Side-chain replacements in a nanobody against arsenate reductase

The nanobody covers a mostly helical patch on arsenate reductase from Francisellaceae, where a methionine and several leucines form a greasy surface among charged and polar residues. Every structure and binding effect described here is computed, and none is measured.

Target sequence: MIKVFGINNCTSVRNTLKFFEEKDKKVEYVNLRQEKPTWQEMQKIKQIGHFETIDLFNSNGKLFAEMGLKDRFDSLSEEEAFKLLVTDALLFKRPLVVDGNYARTGWNKKEYEEKWG

Starting nanobody: QVQLQESGGGLVQPGGSLRLSCAASGFTSNELIMSWVRQAPGEGREWVSSIFIVLDSTFYADSVKGRFTIARDNVKNTLYLLMDSLKSDDTAVYYCARVYSNAKDATSWGQGTQVTVSS

Predicted starting complex, target first:
């Protein structure tokens, strides 16, 4: 079961969902505006994807910059970063895709074709 | 819709102290961060200090660490900046800023209060 975390008003998320629909893949979609991962879930996802904590954030986004995180992120513990991440769906790097022992962030048509094509 | 009003600025000698206040009125839910930012004449805005609400943690720019203290009074819905050991380099307009979740304009700003440190 492929799990996709995102928000409805995001081009990369829409492209991802369309890709899986066209490939006839069953997807569980999680709308981050309605439901956010727990600390334990995010720790598992970090391990699966071999992510650094900052990889889970939309670090080029307006909210990340407005919260001053560009300069202060390295001073946060992993748990503190998670507490901030779940305060607003706009802080998440989207989409986040989890498929068994594979996880990735973002949309890239070529890479998706290589993995699921 | 949050309105922010700074006060407490003024003229002070080097080594002196001031307490700035920022009162919020209107809708105040979903605050993520409360901050002080300053702007010296002819300069860009410089971050001074923040409270990360969810973390209940405070952060300071290196230039003010140990001299300034940020605090919040939840009953009065007021943010403070306690400034000690003031230097001429601290001369600036000090702005209160608050960042909100789920708002069209994520950051709200006050009009600023002037702090002048001169002998």
């Amino acid at each position: 079961m492929i799990k996709v975390f995102g928000i409805n008003n995001c081009t990369s998320v829409r492209n991802t969902l369309k890709f899986f629909e066209e490939k006839d893949k069953k997807v569980e979609y999680v709308n981050l505006r309605q439901e956010k991962p727990t600390w334990q879930e995010m720790q598992k996802i970090k391990q699966i994807g071999h992510f650094e904590t900052i990889d889970l954030f939309n670090s080029n986004g307006k909210l990340f910059a407005e919260m001053g995180l560009k300069d202060r992120f390295d001073s946060l513990s992993e748990e503190e970063a998670f507490k901030l991440l779940v305060t607003d769906a706009l802080l998440f790097k989207r989409p986040l895709v989890v498929d068994g022992n594979y996880a990735r962030t973002g949309w890239n048509k070529k890479e998706y074709e290589e993995k699921w094509g | 819709q949050v309105q922010l009003q700074e006060s407490g600025g003024g003229l002070v000698q080097p080594g002196g102290s001031l307490r700035l206040s920022c009162a919020a009125s209107g809708f105040t839910s979903n605050e993520l961060i409360m901050s002080w930012v300053r702007q010296a004449p002819g300069e860009g805005r410089e971050w001074v200090s923040s409270i990360f609400i969810v973390l209940d943690s405070t952060f300071y720019a290196d230039s003010v660490k140990g001299r300034f203290t940020i605090a919040r009074d939840n009953v009065k819905n007021t943010l403070y900046l306690l400034m000690d050991s003031l230097k001429s380099d601290d001369t600036a307009v000090y702005y209160c800023a608050r960042v909100y979740s789920n708002a069209k304009d994520a950051t709200s700003w006050g009009q600023g209060t002037q702090v002048t440190v001169s002998s």

Numbering runs sequentially along each chain, without an antibody scheme. At the start, the nanobody's first binding loop, CDR1, rests on target M67 and T87. CDR2 reaches from target L69 and R72 to E80, K83, L84 and T87, while CDR3 hydrogen-bonds to target E66, T87 and D88. Each step alters the working design, the best nanobody so far, and is judged against it.

Does the L32→S variant still hold onto the target as well as before?

Prediction: No, it holds on far less well. L32 in CDR1 lies against target M67 and T87, and with serine no reliable binding position emerges. A small polar side chain probably leaves the methionine poorly covered. Leucine stays.

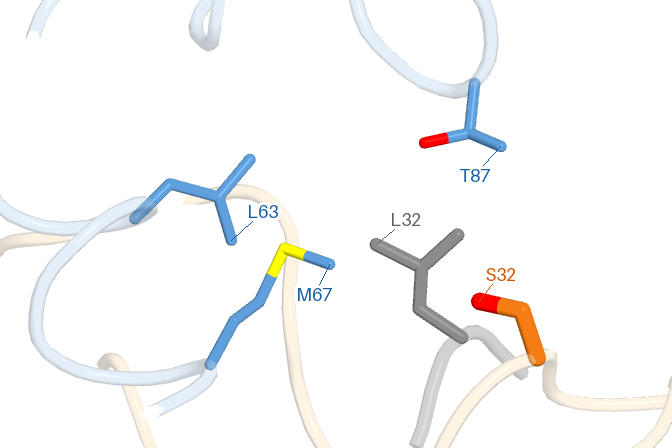
L32→S is overlaid on the earlier pose, with the old side chain gray, the new one orange and target L63, M67 and T87 blue. The close-ups each come from a single predicted structure, whose polar contacts are dashed; the discussion ignores those that don't recur across predictions.

Is the interaction likely to be reinforced by F52→M with N102→R?

Prediction: No, it is likely to be severely undermined. F52 in CDR2 presses against target L69 and L84, and the backbone of N102 in CDR3 hydrogen-bonds to target D88. The variant cannot be placed with confidence, and this step alone does not separate the two replacements. Neither is kept.

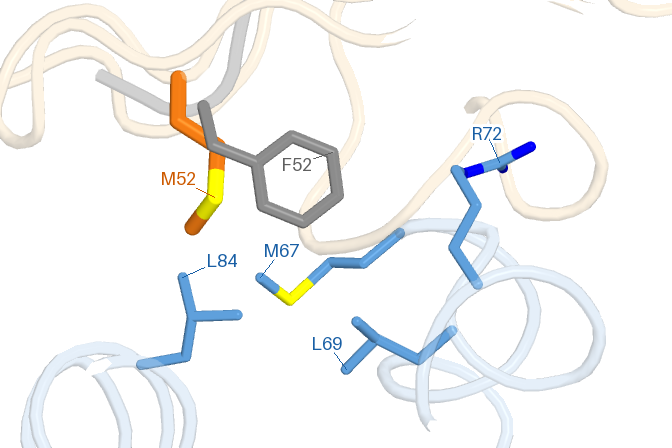
F52→M is overlaid on the earlier pose beside target M67, L69, R72 and L84.

Does combining I33→G and L55→T enhance binding?

Prediction: No, it reduces binding. I33 in CDR1 touches target M67, while L55 in CDR2 lies along target E80, K83 and L84. The new contacts are uncertain, but both replacements remove hydrocarbon surface, a plausible cost. Both are dropped.

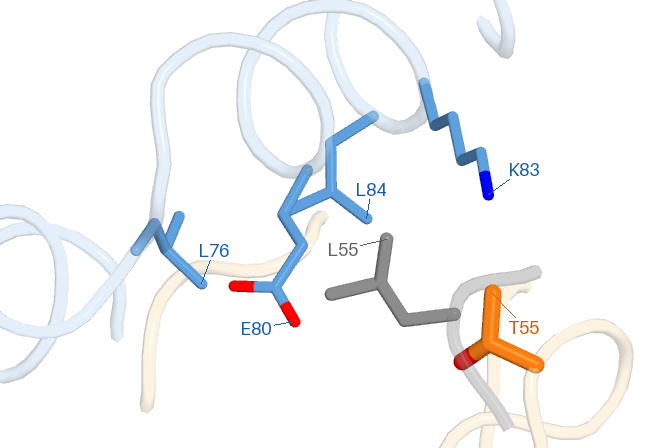
L55→T is overlaid on the earlier pose near target L76, E80, K83 and L84.

Does F52→M alone leave binding unchanged?

Prediction: No, binding goes down. The modelled arrangement is unreliable, but flexible methionine may cover target L69 and L84 less well than a flat ring. F52 stays. The larger loss alongside N102→R suggests that the arginine adds a penalty in that pair.

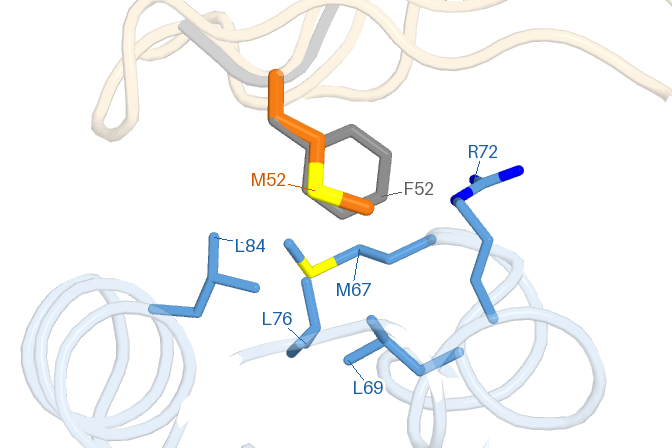
F52→M is shown with target M67, L69, R72, L76 and L84.

With F52→W and S101→P, does the nanobody hold on as well as before?

Prediction: No, it holds on less well. S101 in CDR3 hydrogen-bonds to target D88 and the backbone of target T87. Proline has no hydroxyl and constrains the loop, which could explain the loss, although the ring at 52 also grows and the new geometry is unclear. The pair is set aside.

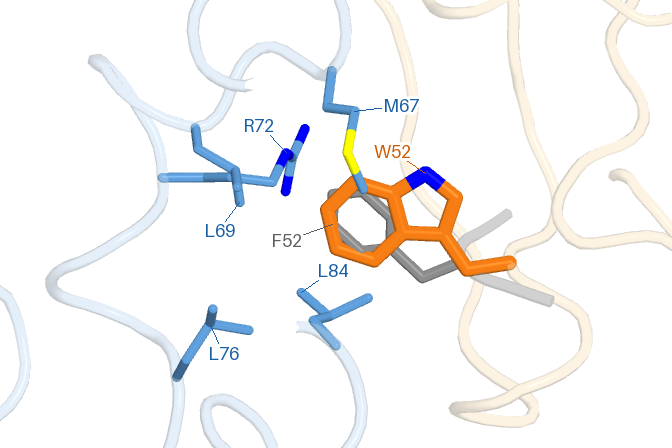
F52→W appears among target M67, L69, R72, L76 and L84.

Is I33→L likely to reinforce the interaction?

Prediction: Yes, it is likely reinforced. Leucine meets target M67 just as isoleucine does, but its neighbours gain contacts: binder L32 reaches target L63, binder F52 reaches target M67, and binder V54 reaches target L84. Moving the side-chain branch seems to let the surfaces fit more closely, even though binder S101 loses its bond to the target T87 backbone. L33 enters the working design.

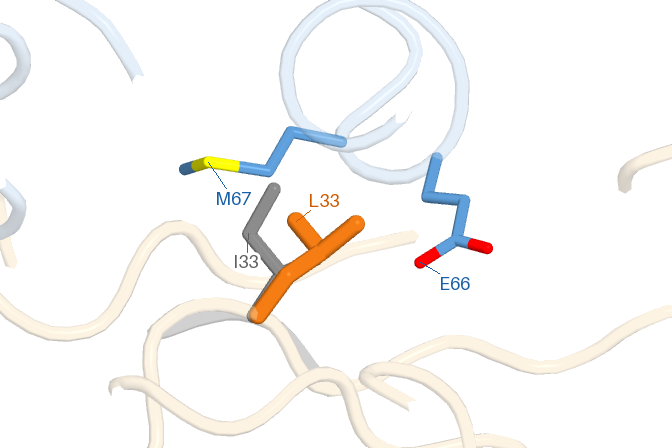
I33→L is shown beside target E66 and M67.

Does the variant with L32→D and F59→Y enhance binding?

Prediction: No, it greatly reduces binding. Binder L32 covers target L63 and M67, and F59 in CDR2 leans on target R72. No dependable complex emerges. Burying a charge on the greasy patch is a likely cost, and the tyrosine's share is unknown. Neither carries forward.

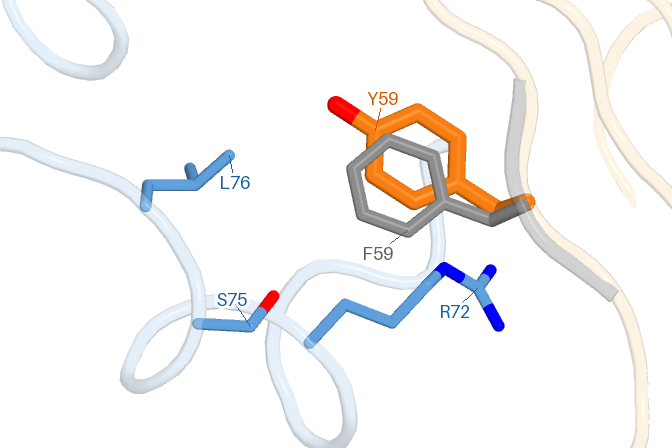
F59→Y is overlaid on the earlier pose near target R72, S75 and L76.

Do L33→A and S101→P leave binding unchanged?

Prediction: No, binding falls sharply. Alanine shortens the side chain that meets target M67, and proline removes the hydroxyl available to target D88. Either loss could matter, and the variant's placement is too uncertain to tell. L33 and S101 remain.

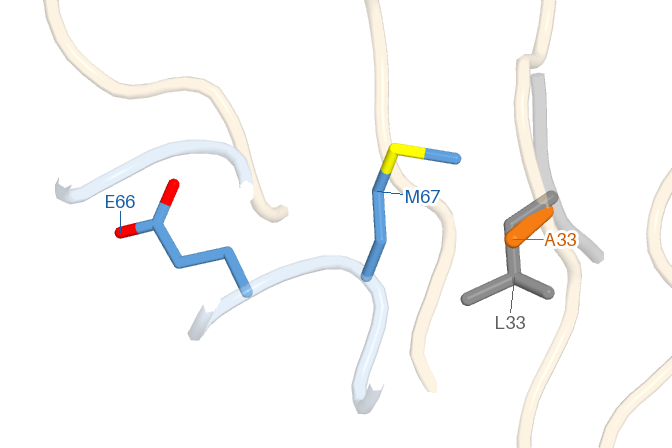
L33→A appears next to target E66 and M67.

Does the V99→R variant keep its hold on the target?

Prediction: No, its hold is much weaker. V99 in CDR3 only grazes target L63, E66 and M67. Arginine might seem a partner for that glutamate, but no convincing arrangement results, perhaps because a long, charged side chain crowds this spot. Valine stays.

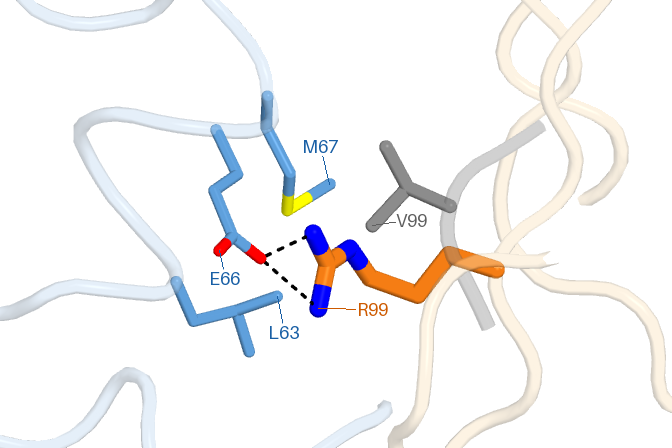
V99→R is shown with target L63, E66 and M67.

Are F52→L and A106→Y likely to reinforce the interaction?

Prediction: No, they likely undermine it badly. Binder F52 spans target M67, L69 and L84, while A106 in CDR3 brushes target L63 and E66. The new contacts are unresolved, so losing one ring, making room for another, or both may be responsible. The working design stands.

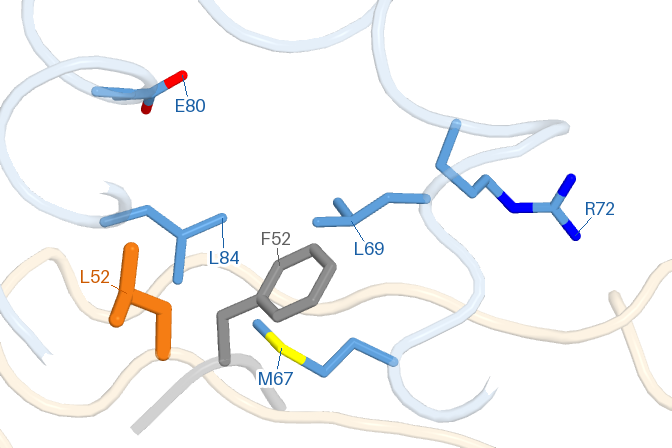
F52→L appears with target M67, L69, R72, E80 and L84.

Does pairing F52→W with A106→S enhance binding?

Prediction: Yes, it enhances binding. Tryptophan still covers target L69 and L84, extends to target R72 and L76, and trades packing against target M67 for a hydrogen bond to its backbone. Serine turns a glancing contact into a hydrogen bond with target E66, and binder S101 regains its bond to the target T87 backbone. Both replacements plausibly contribute, and both are kept.

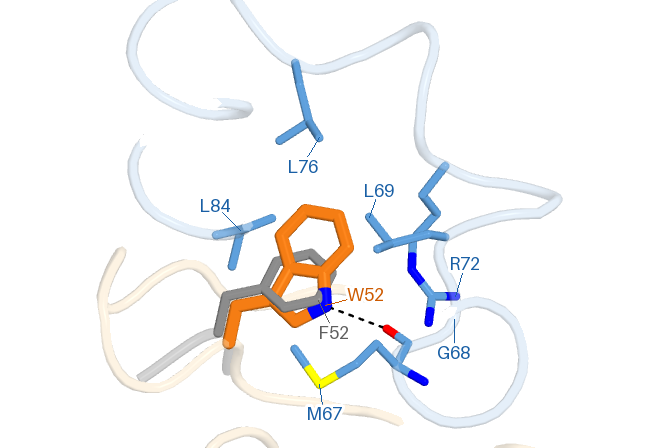
F52→W is shown among target M67, G68, L69, R72, L76 and L84.

Is binding unchanged by W52→Y with L55→Y?

Prediction: No, it drops steeply. The pair reshapes both the ring bonded to the target M67 backbone and the leucine lying along target E80, K83 and L84. Tyrosine may be too bulky at 55, but without a trustworthy structure that remains a guess. The pair is dropped.

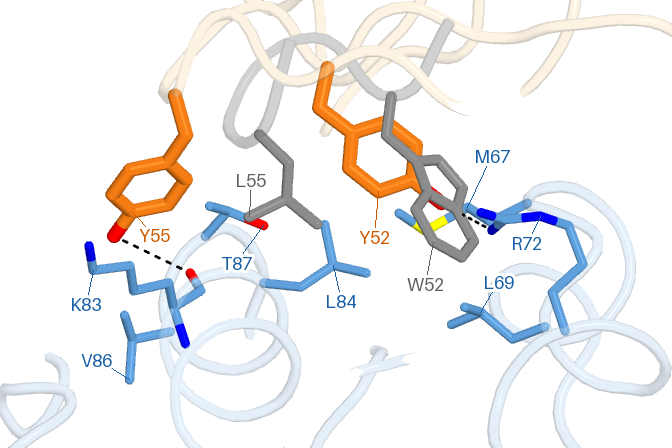
W52→Y and L55→Y appear with target M67, L69, R72, K83, L84 and T87.

With F59→D and V99→R, does the nanobody hold on as well as before?

Prediction: No, it holds on far less well. Binder F59 rests against target R72, and binder V99 now against target E66. Each replacement offers an opposite charge, yet no clear binding position results. Charge matching apparently fails to make up for the original packing, and neither is kept.

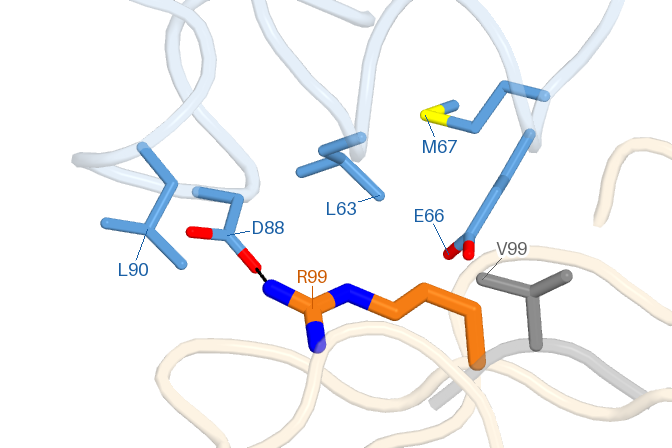
V99→R is shown near target L63, E66, M67, D88 and L90.

Is the interaction likely to be reinforced by W52→Y with N102→G?

Prediction: Yes, it is likely reinforced. Tyrosine keeps the bond to the target M67 backbone and lies against target M67, L69 and L84. It gives up packing with target L76 and R72 but hydrogen-bonds to that arginine. Glycine loses the backbone bond to target D88, though its flexibility may ease the loop. The credit cannot be divided, and both join the working design. The result also points to L55→Y as the likelier burden in the earlier tyrosine pair.

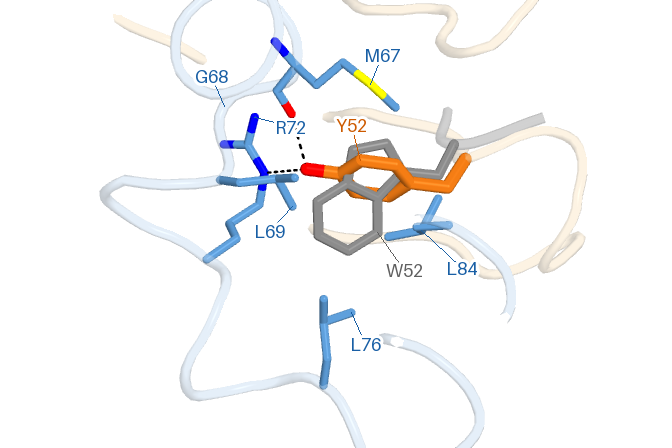
W52→Y appears among target M67, G68, L69, R72, L76 and L84.

Do V99→I and S101→P enhance binding?

Prediction: No, they greatly reduce it. Isoleucine sits against target E66 and M67, which valine only skims in this design, and binder Y52 gains packing with target R72. Proline, however, loses the hydrogen bond to target D88. That loss, or a stiffer loop, may outweigh the added contact. V99 and S101 remain.

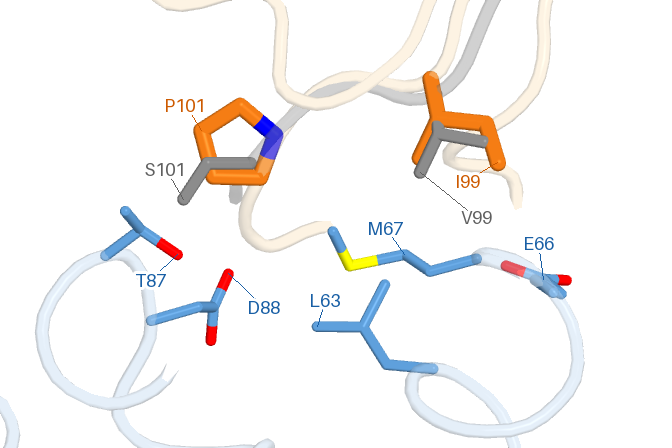
V99→I and S101→P are shown with target L63, E66, M67, T87 and D88.

Do Y52→F and K104→G leave binding unchanged?

Prediction: No, binding goes far down. Phenylalanine still covers target M67, L69 and L84 but lacks the hydrogen bonds to the target's M67 backbone and R72. The missing hydroxyl is the visible suspect. Position 104 in CDR3 has no lasting target contact before or after, though glycine could loosen the loop. Neither is adopted.

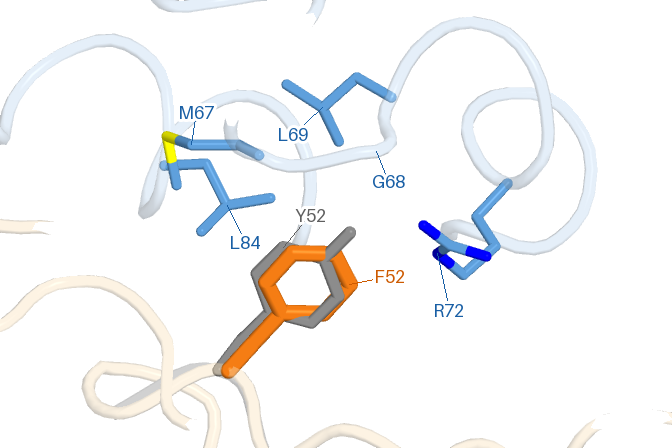
Y52→F appears beside target M67, G68, L69, R72 and L84.

Does the V54→L variant hold onto the target as well as before?

Prediction: No, it holds on less well. V54 in CDR2 nestles against target K83, L84 and T87, whereas leucine retains only the threonine contact. Binder S57 gains a hydrogen bond to target E80, apparently too little compensation. Compact valine seems the better fit and stays.

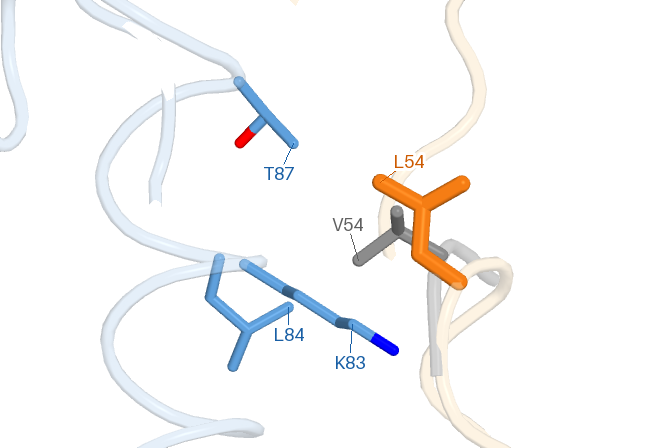
V54→L is shown with target K83, L84 and T87.

Are Y52→Q and S101→Y likely to reinforce the interaction?

Prediction: No, they likely undermine it severely. Glutamine removes the ring covering target M67, L69 and L84, while tyrosine puts bulk where serine bonds to target D88. Either could disturb the fit, but the new contacts cannot be reliably assigned. Both are set aside.

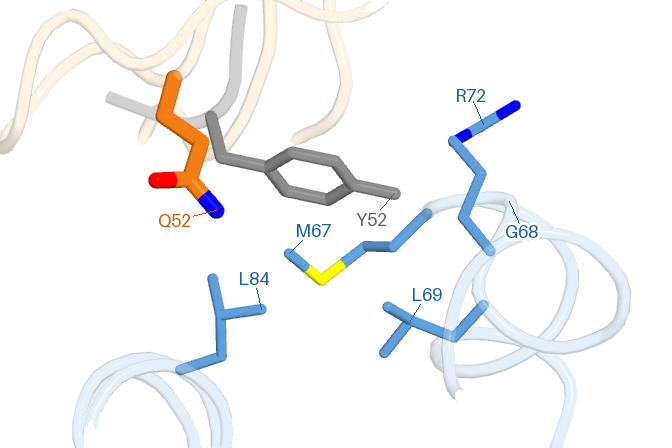
Y52→Q is overlaid on the earlier pose beside target M67, G68, L69, R72 and L84.

Does the variant with S50→D and G102→A enhance binding?

Prediction: No, it sharply reduces binding. S50 in CDR2 makes only faint contact with target R72, as binder G102 does with target D88, and the variant has no well-defined placement. Such light contacts do not explain so large a loss. The working design is retained.

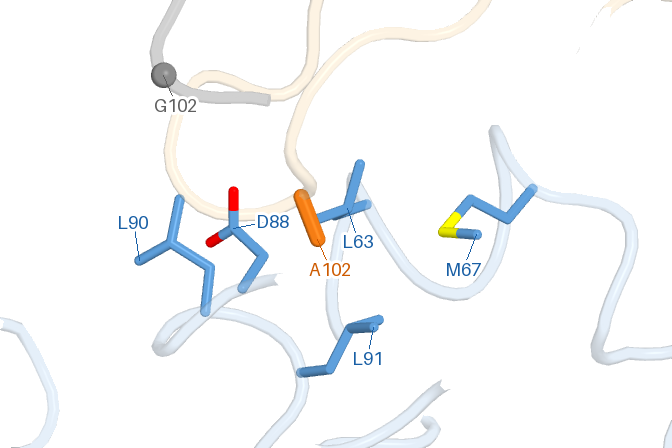
G102→A is overlaid on the earlier pose near target L63, M67, D88, L90 and L91.

The best design overall carries I33→L, F52→Y, N102→G and A106→S, and is predicted to bind far better than the start, with a confidently modelled interface.

Final nanobody: QVQLQESGGGLVQPGGSLRLSCAASGFTSNELLMSWVRQAPGEGREWVSSIYIVLDSTFYADSVKGRFTIARDNVKNTLYLLMDSLKSDDTAVYYCARVYSGAKDSTSWGQGTQVTVSS

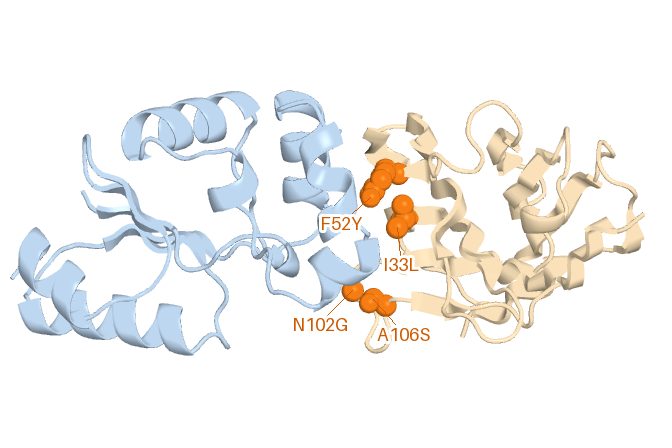
The whole final complex shows the target in pale blue, the nanobody in pale orange and the side chains that differ from the start as orange spheres.

What does this target want from a binder? The predictions favor a closely fitted hydrophobic centre: leucines at binder positions 32 and 33 over target M67, with V54 and L55 along the helix bearing target K83 and L84. At binder position 52 they favor an aromatic ring that can also hydrogen-bond, tryptophan or, alongside G102, tyrosine. Binder F59 and framework W47, the latter never varied, rest against target R72. Small hydroxyl side chains serve the acidic edge, with binder S101 bonding to target D88, and binder S106 and T107 to target E66.

The predictions disfavor small polar or charged residues at binder position 32, nonaromatic residues at 52, leucine at 54 and arginine at 99. Shrinking 33, replacing L55 or F59, and putting proline at 101 also look best avoided, although that evidence comes only from paired replacements.